Interviewer: The target is a type II toxin-antitoxin system toxin of the RelE/ParE family, from Caulobacteraceae, and the binder is a nanobody.
Target: MKRRVVLARAVERDLVRLSDFLAGKSPQAARRSADAIKAAVRSLETFALRGRVTASDLRELNVDFGRDGYVIQYRVEPEIVLVLRISHALEDREP
Starting nanobody: QVQLQESGGGLVQAGGSLRLSCAASGGTSSIYVTGWFRQAPGKEREFVAASFRLLDLEYYADSVRGRFTISRDNAKNTVYLEMNSLKPEDTAVYYCAASREGILRPTSVEDFAFWGQGTQVTVSS

Backbone model:
């Protein structure tokens, strides 16, 4: 069952921070990271339950990309997926 | 108060091109979606194209895909619709629309809260 995906206003500031992060990457890597985030957000229209449950009404979808990781925090409602935050992975575990 | 003003409409022969502009004013920094709709006489207003700023996404109706291009100039708070290979069936009043909500894939009239007055596009055979 498809749901409408809505990005909360806080996501605007999140995307600004992510844009600054991506500006430090090669153009190719930055483009691939942006595309991965877009694809992950779009996938929630059809696959809203793919992220892991982290609290009673919250889910997280990880977008792994080499050493870089992003987390989409969202809530699933009957007809809407509300994307609350998009952030960097909280921990850097480089080898 | 967000205000939208369309321009660039007119009369063109089939096969021709036009570029429509939608200039936004009044609180424009919070607009996440700008789109174009059109309405031919006796028909319902139908989706044409939309630009979702937050993820730099663009959407097109199937009837215009490959012929129309939406683009934006954030410094000027302006969104453009470049219309190529125009057909008589494209004849309509074209409306610019905007939303402050971050709706992914905003293709319905109900997705937009702000509307311009419309600009006439006439494509002669």
């Amino acid at each position: 069952m498809k749901r409408r995906v809505v990005l909360a206003r806080a996501v605007e500031r999140d995307l600004v921070r992510l844009s600054d992060f991506l500006a430090g990457k090669s153009p190719q890597a930055a483009r691939r990271s942006a595309d991965a985030i877009k694809a992950a957000v779009r996938s929630l229209e059809t696959f809203a339950l793919r992220g892991r449950v982290t609290a009673s009404d919250l889910r997280e979808l990880n977008v792994d990309f080499g050493r870089d990781g992003y987390v989409i925090q969202y809530r699933v409602e009957p007809e809407i997926v509300l994307v609350l935050r998009i952030s960097h992975a909280l921990e850097d575990r480089e080898p | 108060q967000v205000q939208l003003q369309e321009s660039g409409g007119g009369l063109v022969q089939a096969g021709g091109s036009l570029r429509l502009s939608c200039a936004a004013s009044g609180g424009t920094s919070s607009i996440y979606v700008t789109g174009w709709f059109r309405q031919a006489p006796g028909k319902e207003r139908e989706f044409v194209a939309a630009s979702f700023r937050l993820l730099d996404l663009e959407y097109y109706a199937d009837s215009v895909r490959g012929r129309f291009t939406i683009s934006r100039d954030n410094a000027k708070n302006t969104v453009y619709l470049e219309m190529n290979s125009l057909k008589p069936e494209d004849t309509a009043v074209y409306y610019c629309a905007a939303s402050r909500e971050g709706i992914l894939r905003p293709t319905s009239v109900e997705d937009f809260a702000f509307w311009g007055q419309g600009t006439q596009v006439t494509v002669s055979s």
Residues are numbered straight along each chain as shown, not by an antibody scheme. Every structure and every ranking here comes from computation; nothing has been measured at the bench. The first mutant has isoleucine in place of Asp56, in CDR2. How does it do?

Designer: It ranks lower than the parent, so the parent stays. Asp56 sits at the edge of the interface, only grazing the target's Lys38, and isoleucine does no more. The visible losses are next door: Tyr32 gives up its hydrogen bond to target Glu12, and Phe52 and Leu54 leave target Leu7. Why this replacement would disturb them is not clear from the contacts.

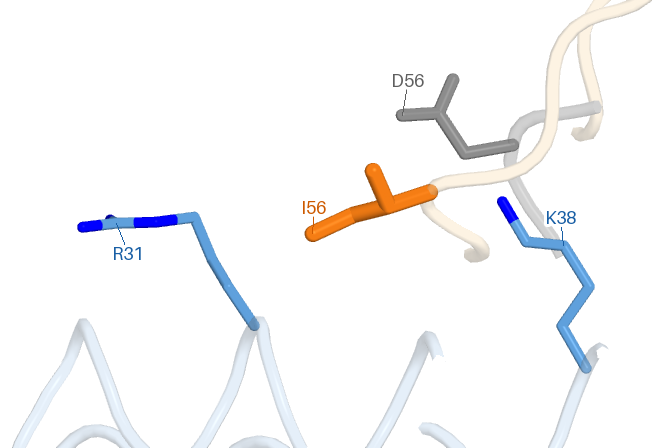
Isoleucine (orange) in place of Asp56 (gray), with target residues Arg31 and Lys38 in blue. In every panel, a dashed line is a polar contact in that particular model; the description keeps to bonds found in a majority of the models.

Interviewer: Next, glycine in place of Arg105, in CDR3.

Designer: Predicted affinity is lower, and the parent is kept. In the parent, Arg105 forms a salt bridge with target Glu45. Glycine has no side chain to offer and makes no steady contact, while neighbouring Leu104 also loses its hold on Glu45. The likely reason is the missing positive charge opposite an acid.

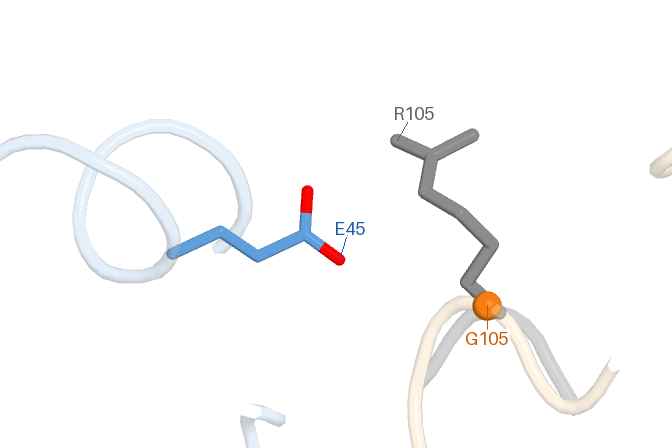
Glycine in place of Arg105, shown with target Glu45.

Interviewer: What about aspartate in place of Tyr32, in CDR1?

Designer: Predicted binding is far weaker, and the parent stands. Tyr32 lies against target Arg9 and hydrogen-bonds to target Glu12. With aspartate, the model finds no dependable way to dock the two proteins. The replacement gives up an aromatic ring and puts an acid near Glu12, whose like charge probably repels it.

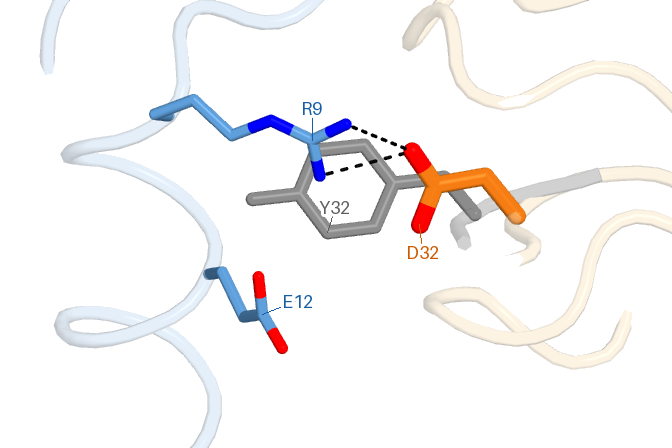
Aspartate in place of Tyr32, shown with target residues Arg9 and Glu12.

Interviewer: Back to Arg105, now with aspartate in its place.

Designer: This mutant is far inferior by the score, and the parent carries on. Where arginine pairs with target Glu45, aspartate would set acid against acid, and the predicted complex is no longer reliable. Glycine at this position costs less, which fits the idea that repulsion is worse than a missing partner.

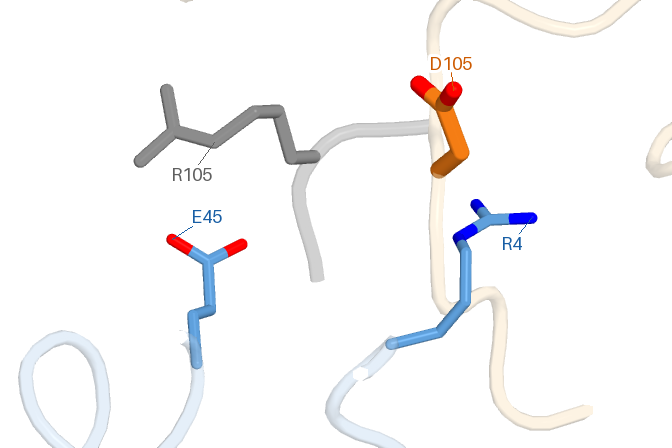
Aspartate in place of Arg105, laid onto the parent's pose, with target residues Arg4 and Glu45.

Interviewer: And asparagine in place of Leu104, also in CDR3?

Designer: The modelled interface deteriorates badly, so the parent remains. Leu104 pairs backbone to backbone with target Val5, and its side chain rests on Val5, Arg42 and Glu45. No trustworthy pose survives the replacement. Asparagine is polar, and probably a poor substitute for leucine's greasy surface against Val5.

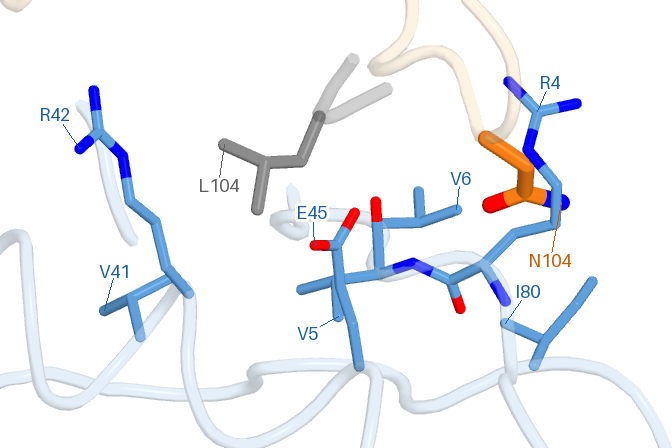
Asparagine in place of Leu104, laid onto the parent's pose, with target residues Arg4, Val5, Val6, Val41, Arg42, Glu45 and Ile80.

Interviewer: Histidine in place of Gly102, in CDR3?

Designer: It ranks far lower, and the parent is unchanged. Gly102 has no side chain; it contributes a backbone-to-backbone hydrogen bond with target Leu7. The histidine mutant yields no firm prediction of how the chains meet, so there are no new contacts to read and the cause stays open.

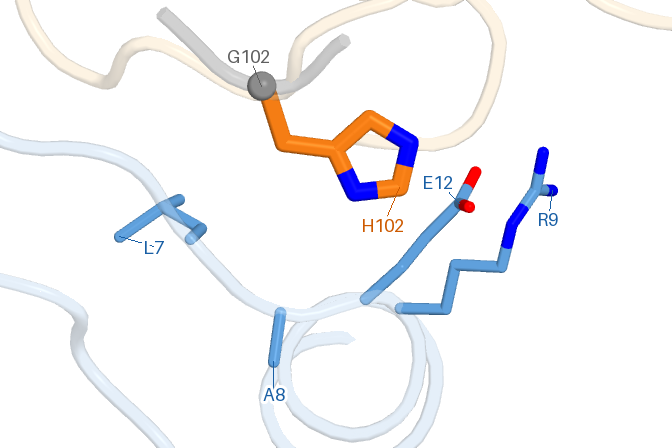
Histidine in place of Gly102, shown with target residues Leu7, Ala8, Arg9 and Glu12.

Interviewer: Then tyrosine in place of Leu55, in CDR2.

Designer: Predicted affinity is much lower; the parent holds its place. Leu55 fills a greasy patch formed by target residues Leu7, Leu15 and Val41, and its backbone hydrogen-bonds to target Lys38. The tyrosine mutant has no convincing docked arrangement. Tyrosine is bulkier and carries a polar hydroxyl, so it may simply suit that patch less well.

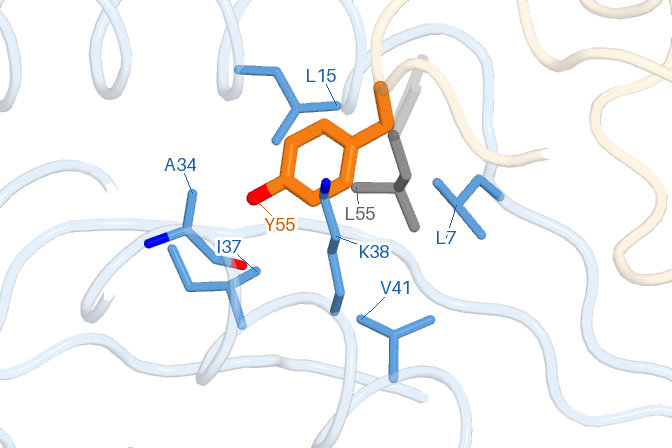
Tyrosine in place of Leu55, laid onto the parent's pose, with target residues Leu7, Leu15, Ala34, Ile37, Lys38 and Val41.

Interviewer: Gly102 again, this time with isoleucine in its place?

Designer: Predicted binding is far weaker, and the parent continues. As with histidine, the model cannot place the mutant on the target with any assurance. Gly102's link to target Leu7 runs through the backbone, so the loss of a side-chain contact cannot be the explanation, and the contacts offer no other.

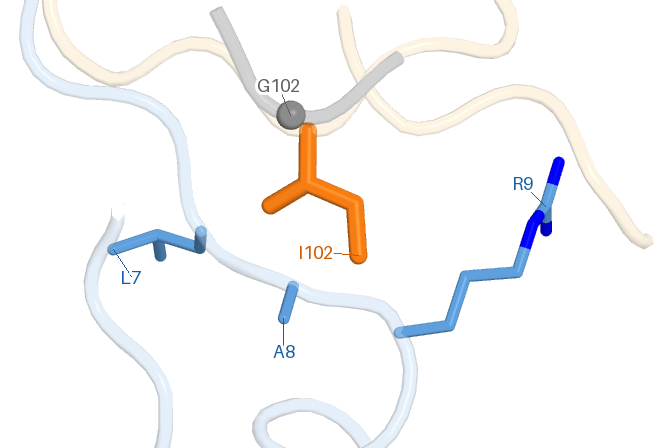
Isoleucine in place of Gly102, shown with target residues Leu7, Ala8 and Arg9.

Interviewer: And Tyr32 once more, with histidine in its place?

Designer: Far inferior by the score, so tyrosine remains in the parent. Histidine keeps an aromatic ring, but a smaller one without the hydroxyl, and the complex again comes out unresolved. Perhaps the ring alone cannot replace what tyrosine does beside target residues Arg9 and Glu12.

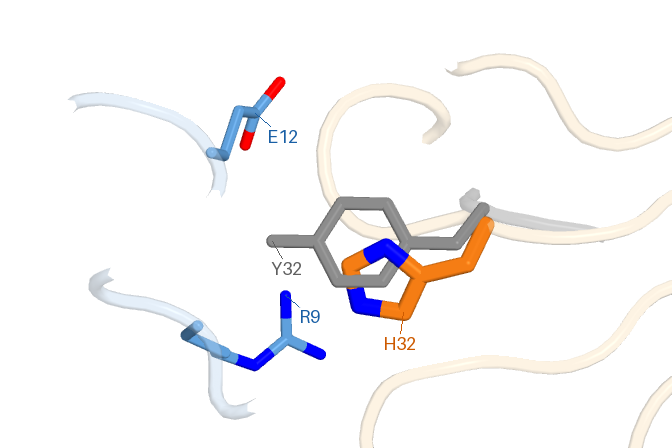
Histidine in place of Tyr32, laid onto the parent's pose, with target residues Arg9 and Glu12.

Interviewer: Lysine in place of Pro106, in CDR3?

Designer: The modelled interface deteriorates sharply, and the parent is retained. Pro106 makes only slight contact with target Arg4. Lysine brings a positive charge towards that arginine, and repulsion is a plausible reason why the prediction loses its footing.

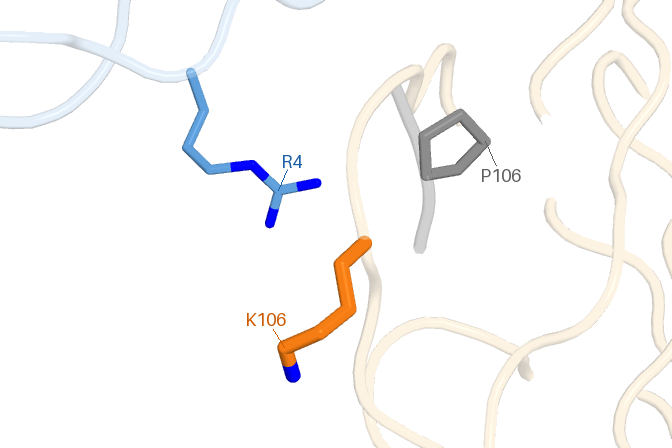
Lysine in place of Pro106, laid onto the parent's pose, with target Arg4.

Interviewer: Aspartate in place of Arg100, at the start of the same loop?

Designer: Predicted affinity is about the same, and the parent is not replaced. Arg100 has only a marginal contact with target Arg9. In the mutant, the backbone of Asp100 hydrogen-bonds to Arg9, and Ile103 comes to rest on target Arg4. Those additions look favorable, yet they do not lift the ranking.

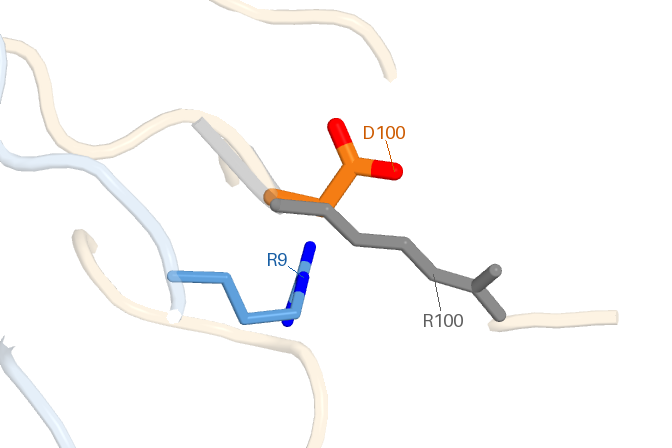
Aspartate in place of Arg100, shown with target Arg9.

Interviewer: Arginine in place of Leu55?

Designer: It ranks far lower, and the parent keeps its leucine. Arginine would bring a charge to the greasy patch of target residues Leu7, Leu15 and Val41, with the like-charged Lys38 close by. That mismatch probably explains why no credible pose emerges.

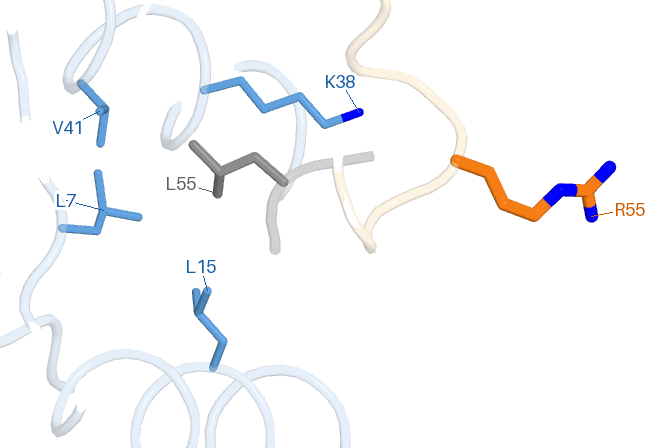
Arginine in place of Leu55, laid onto the parent's pose, with target residues Leu7, Leu15, Lys38 and Val41.

Interviewer: Threonine in place of Val33, in CDR1?

Designer: This mutant is superior by the score and becomes the new parent. Neither Val33 nor Thr33 has a steady contact with the target, so the contacts do not explain the gain. An indirect effect within the nanobody is possible, but nothing here shows one.

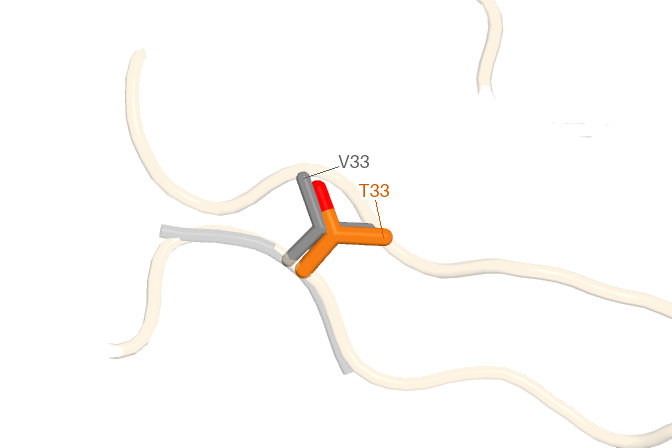
Threonine in place of Val33, with no target residue close enough to be drawn.

Interviewer: On that parent, arginine in place of Gly102?

Designer: Predicted binding is stronger, and Arg102 joins Thr33 in the parent. The backbone pairing with target Leu7 persists, and the new side chain hydrogen-bonds to Leu7's backbone while lying along Leu7, Ala8 and Arg9. Nearby, Ile103 reaches target Arg4 and Leu104 reaches target Val41, though Tyr32 loses its contact with Arg9. Arginine's long, polar side chain probably earns its place through that extra hydrogen bond.

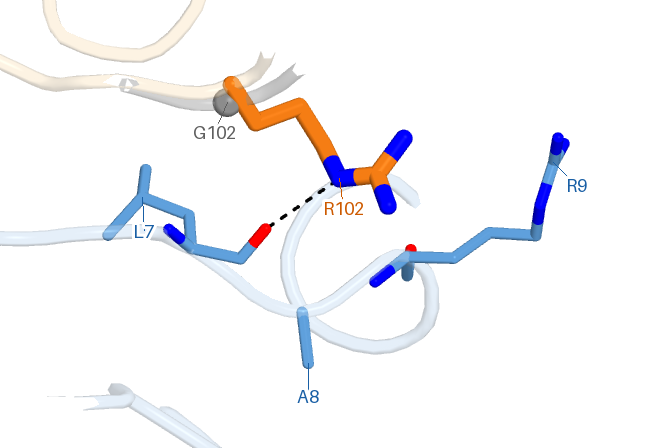
Arginine in place of Gly102, shown with target residues Leu7, Ala8 and Arg9.

Interviewer: Glutamine in place of Glu58, in CDR2?

Designer: It ranks level with the parent, which is kept. Neither side chain has a steady contact with the target, so removing this negative charge seems to matter little.

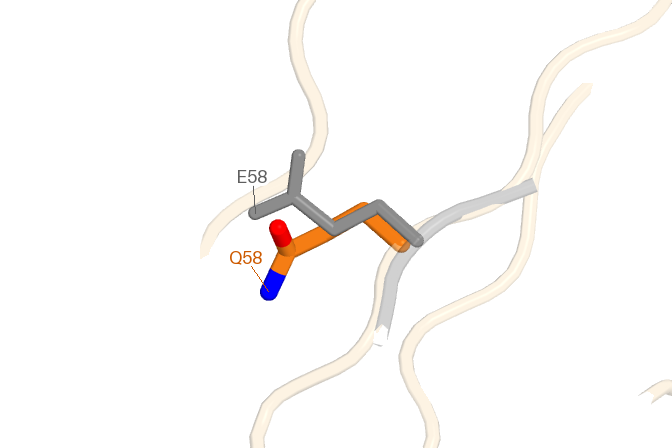
Glutamine in place of Glu58, with no target residue close enough to be drawn.

Interviewer: Asparagine in place of Asp56?

Designer: The modelled interface is neither better nor worse overall, and the parent stays. Both residues only skim target Lys38. Losing the negative charge here appears harmless, so charge alone is unlikely to account for the poorer isoleucine result.

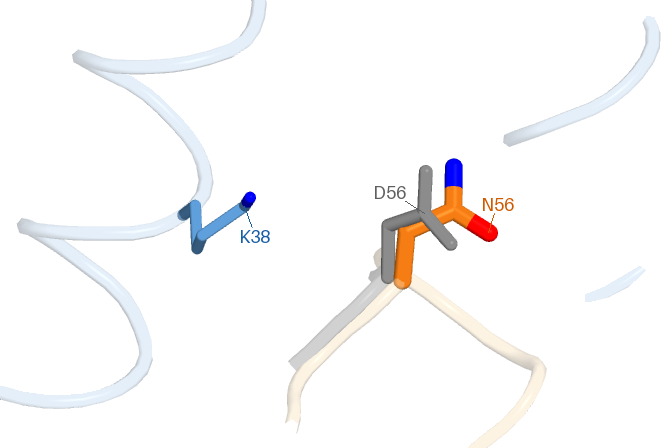
Asparagine in place of Asp56, shown with target Lys38.

Interviewer: Leucine in place of Pro106?

Designer: Predicted affinity is higher, and Leu106 enters the parent alongside Thr33 and Arg102. Its own contact with target Arg4 is as slight as proline's. The changes are in its neighbours: Ile103 gains target Val6, Leu104 gains Leu7 but leaves Glu45, and Arg105 gains Arg42. The benefit may therefore be indirect, and leucine, unlike lysine, brings no charge towards Arg4.

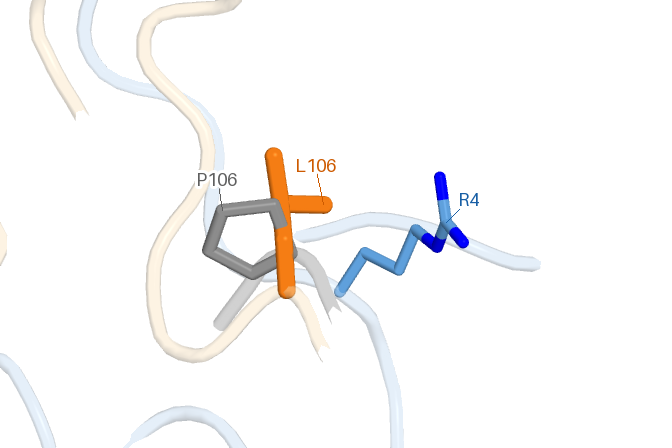
Leucine in place of Pro106, shown with target Arg4.

Interviewer: And tyrosine in place of Asp56?

Designer: Predicted binding is about as strong as before, so the parent keeps Asp56. In this parent, Asp56's backbone hydrogen-bonds to target Lys38. Tyr56 has only a faint contact there, while Leu55 gains one with Lys38. The loss and the gain may roughly cancel.

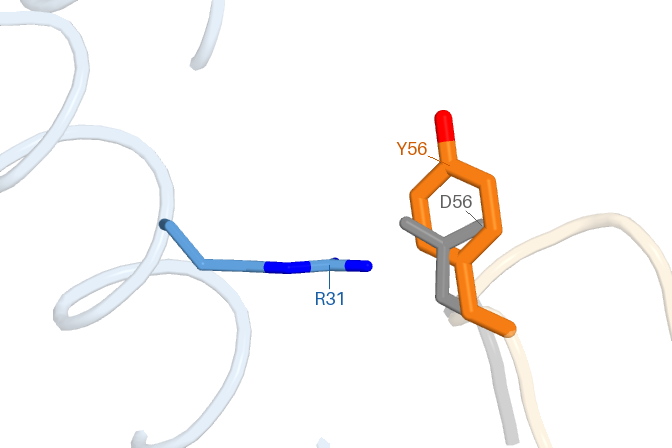
Tyrosine in place of Asp56, shown with target Arg31.

Interviewer: Which design is the overall best?

Designer: The parent carrying Thr33, Arg102 and Leu106. It ranks far higher than the starting nanobody, and its predicted interface is confident.
Best design: QVQLQESGGGLVQAGGSLRLSCAASGGTSSIYTTGWFRQAPGKEREFVAASFRLLDLEYYADSVRGRFTISRDNAKNTVYLEMNSLKPEDTAVYYCAASRERILRLTSVEDFAFWGQGTQVTVSS

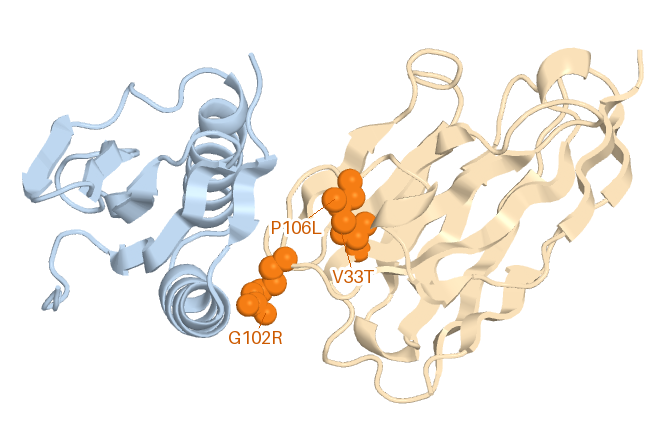
The whole complex of the best design, with the target in pale blue, the nanobody in pale orange and the changed side chains as orange spheres.

Interviewer: So what does this target want from a binder?

Designer: The predictions favor greasy side chains at the centre. Leu55 suits the patch around target residues Leu15 and Val41, where tyrosine and arginine both fail, and Leu104 suits the strand at Val5, where asparagine fails. Tyr32 should stay, since neither aspartate nor histidine replaces it beside Glu12. Position 105 needs a positive charge facing Glu45: glycine is worse and aspartate far worse.

Position 102 favors arginine over glycine, despite Arg9's like charge nearby. Histidine and isoleucine fare badly there, though they were tried before Thr33 was in place, so the comparison is not perfectly clean. At 106, leucine is favored and lysine is best avoided near Arg4. Threonine at 33 helps for reasons the contacts do not reveal.

Position 56 tolerates asparagine and tyrosine but not, in the original parent, isoleucine. The single replacements at 58 and 100 change little. Arg53 and Asp111 form salt bridges with target residues Glu12 and Arg4, but with no mutants at either position, their importance remains an expectation.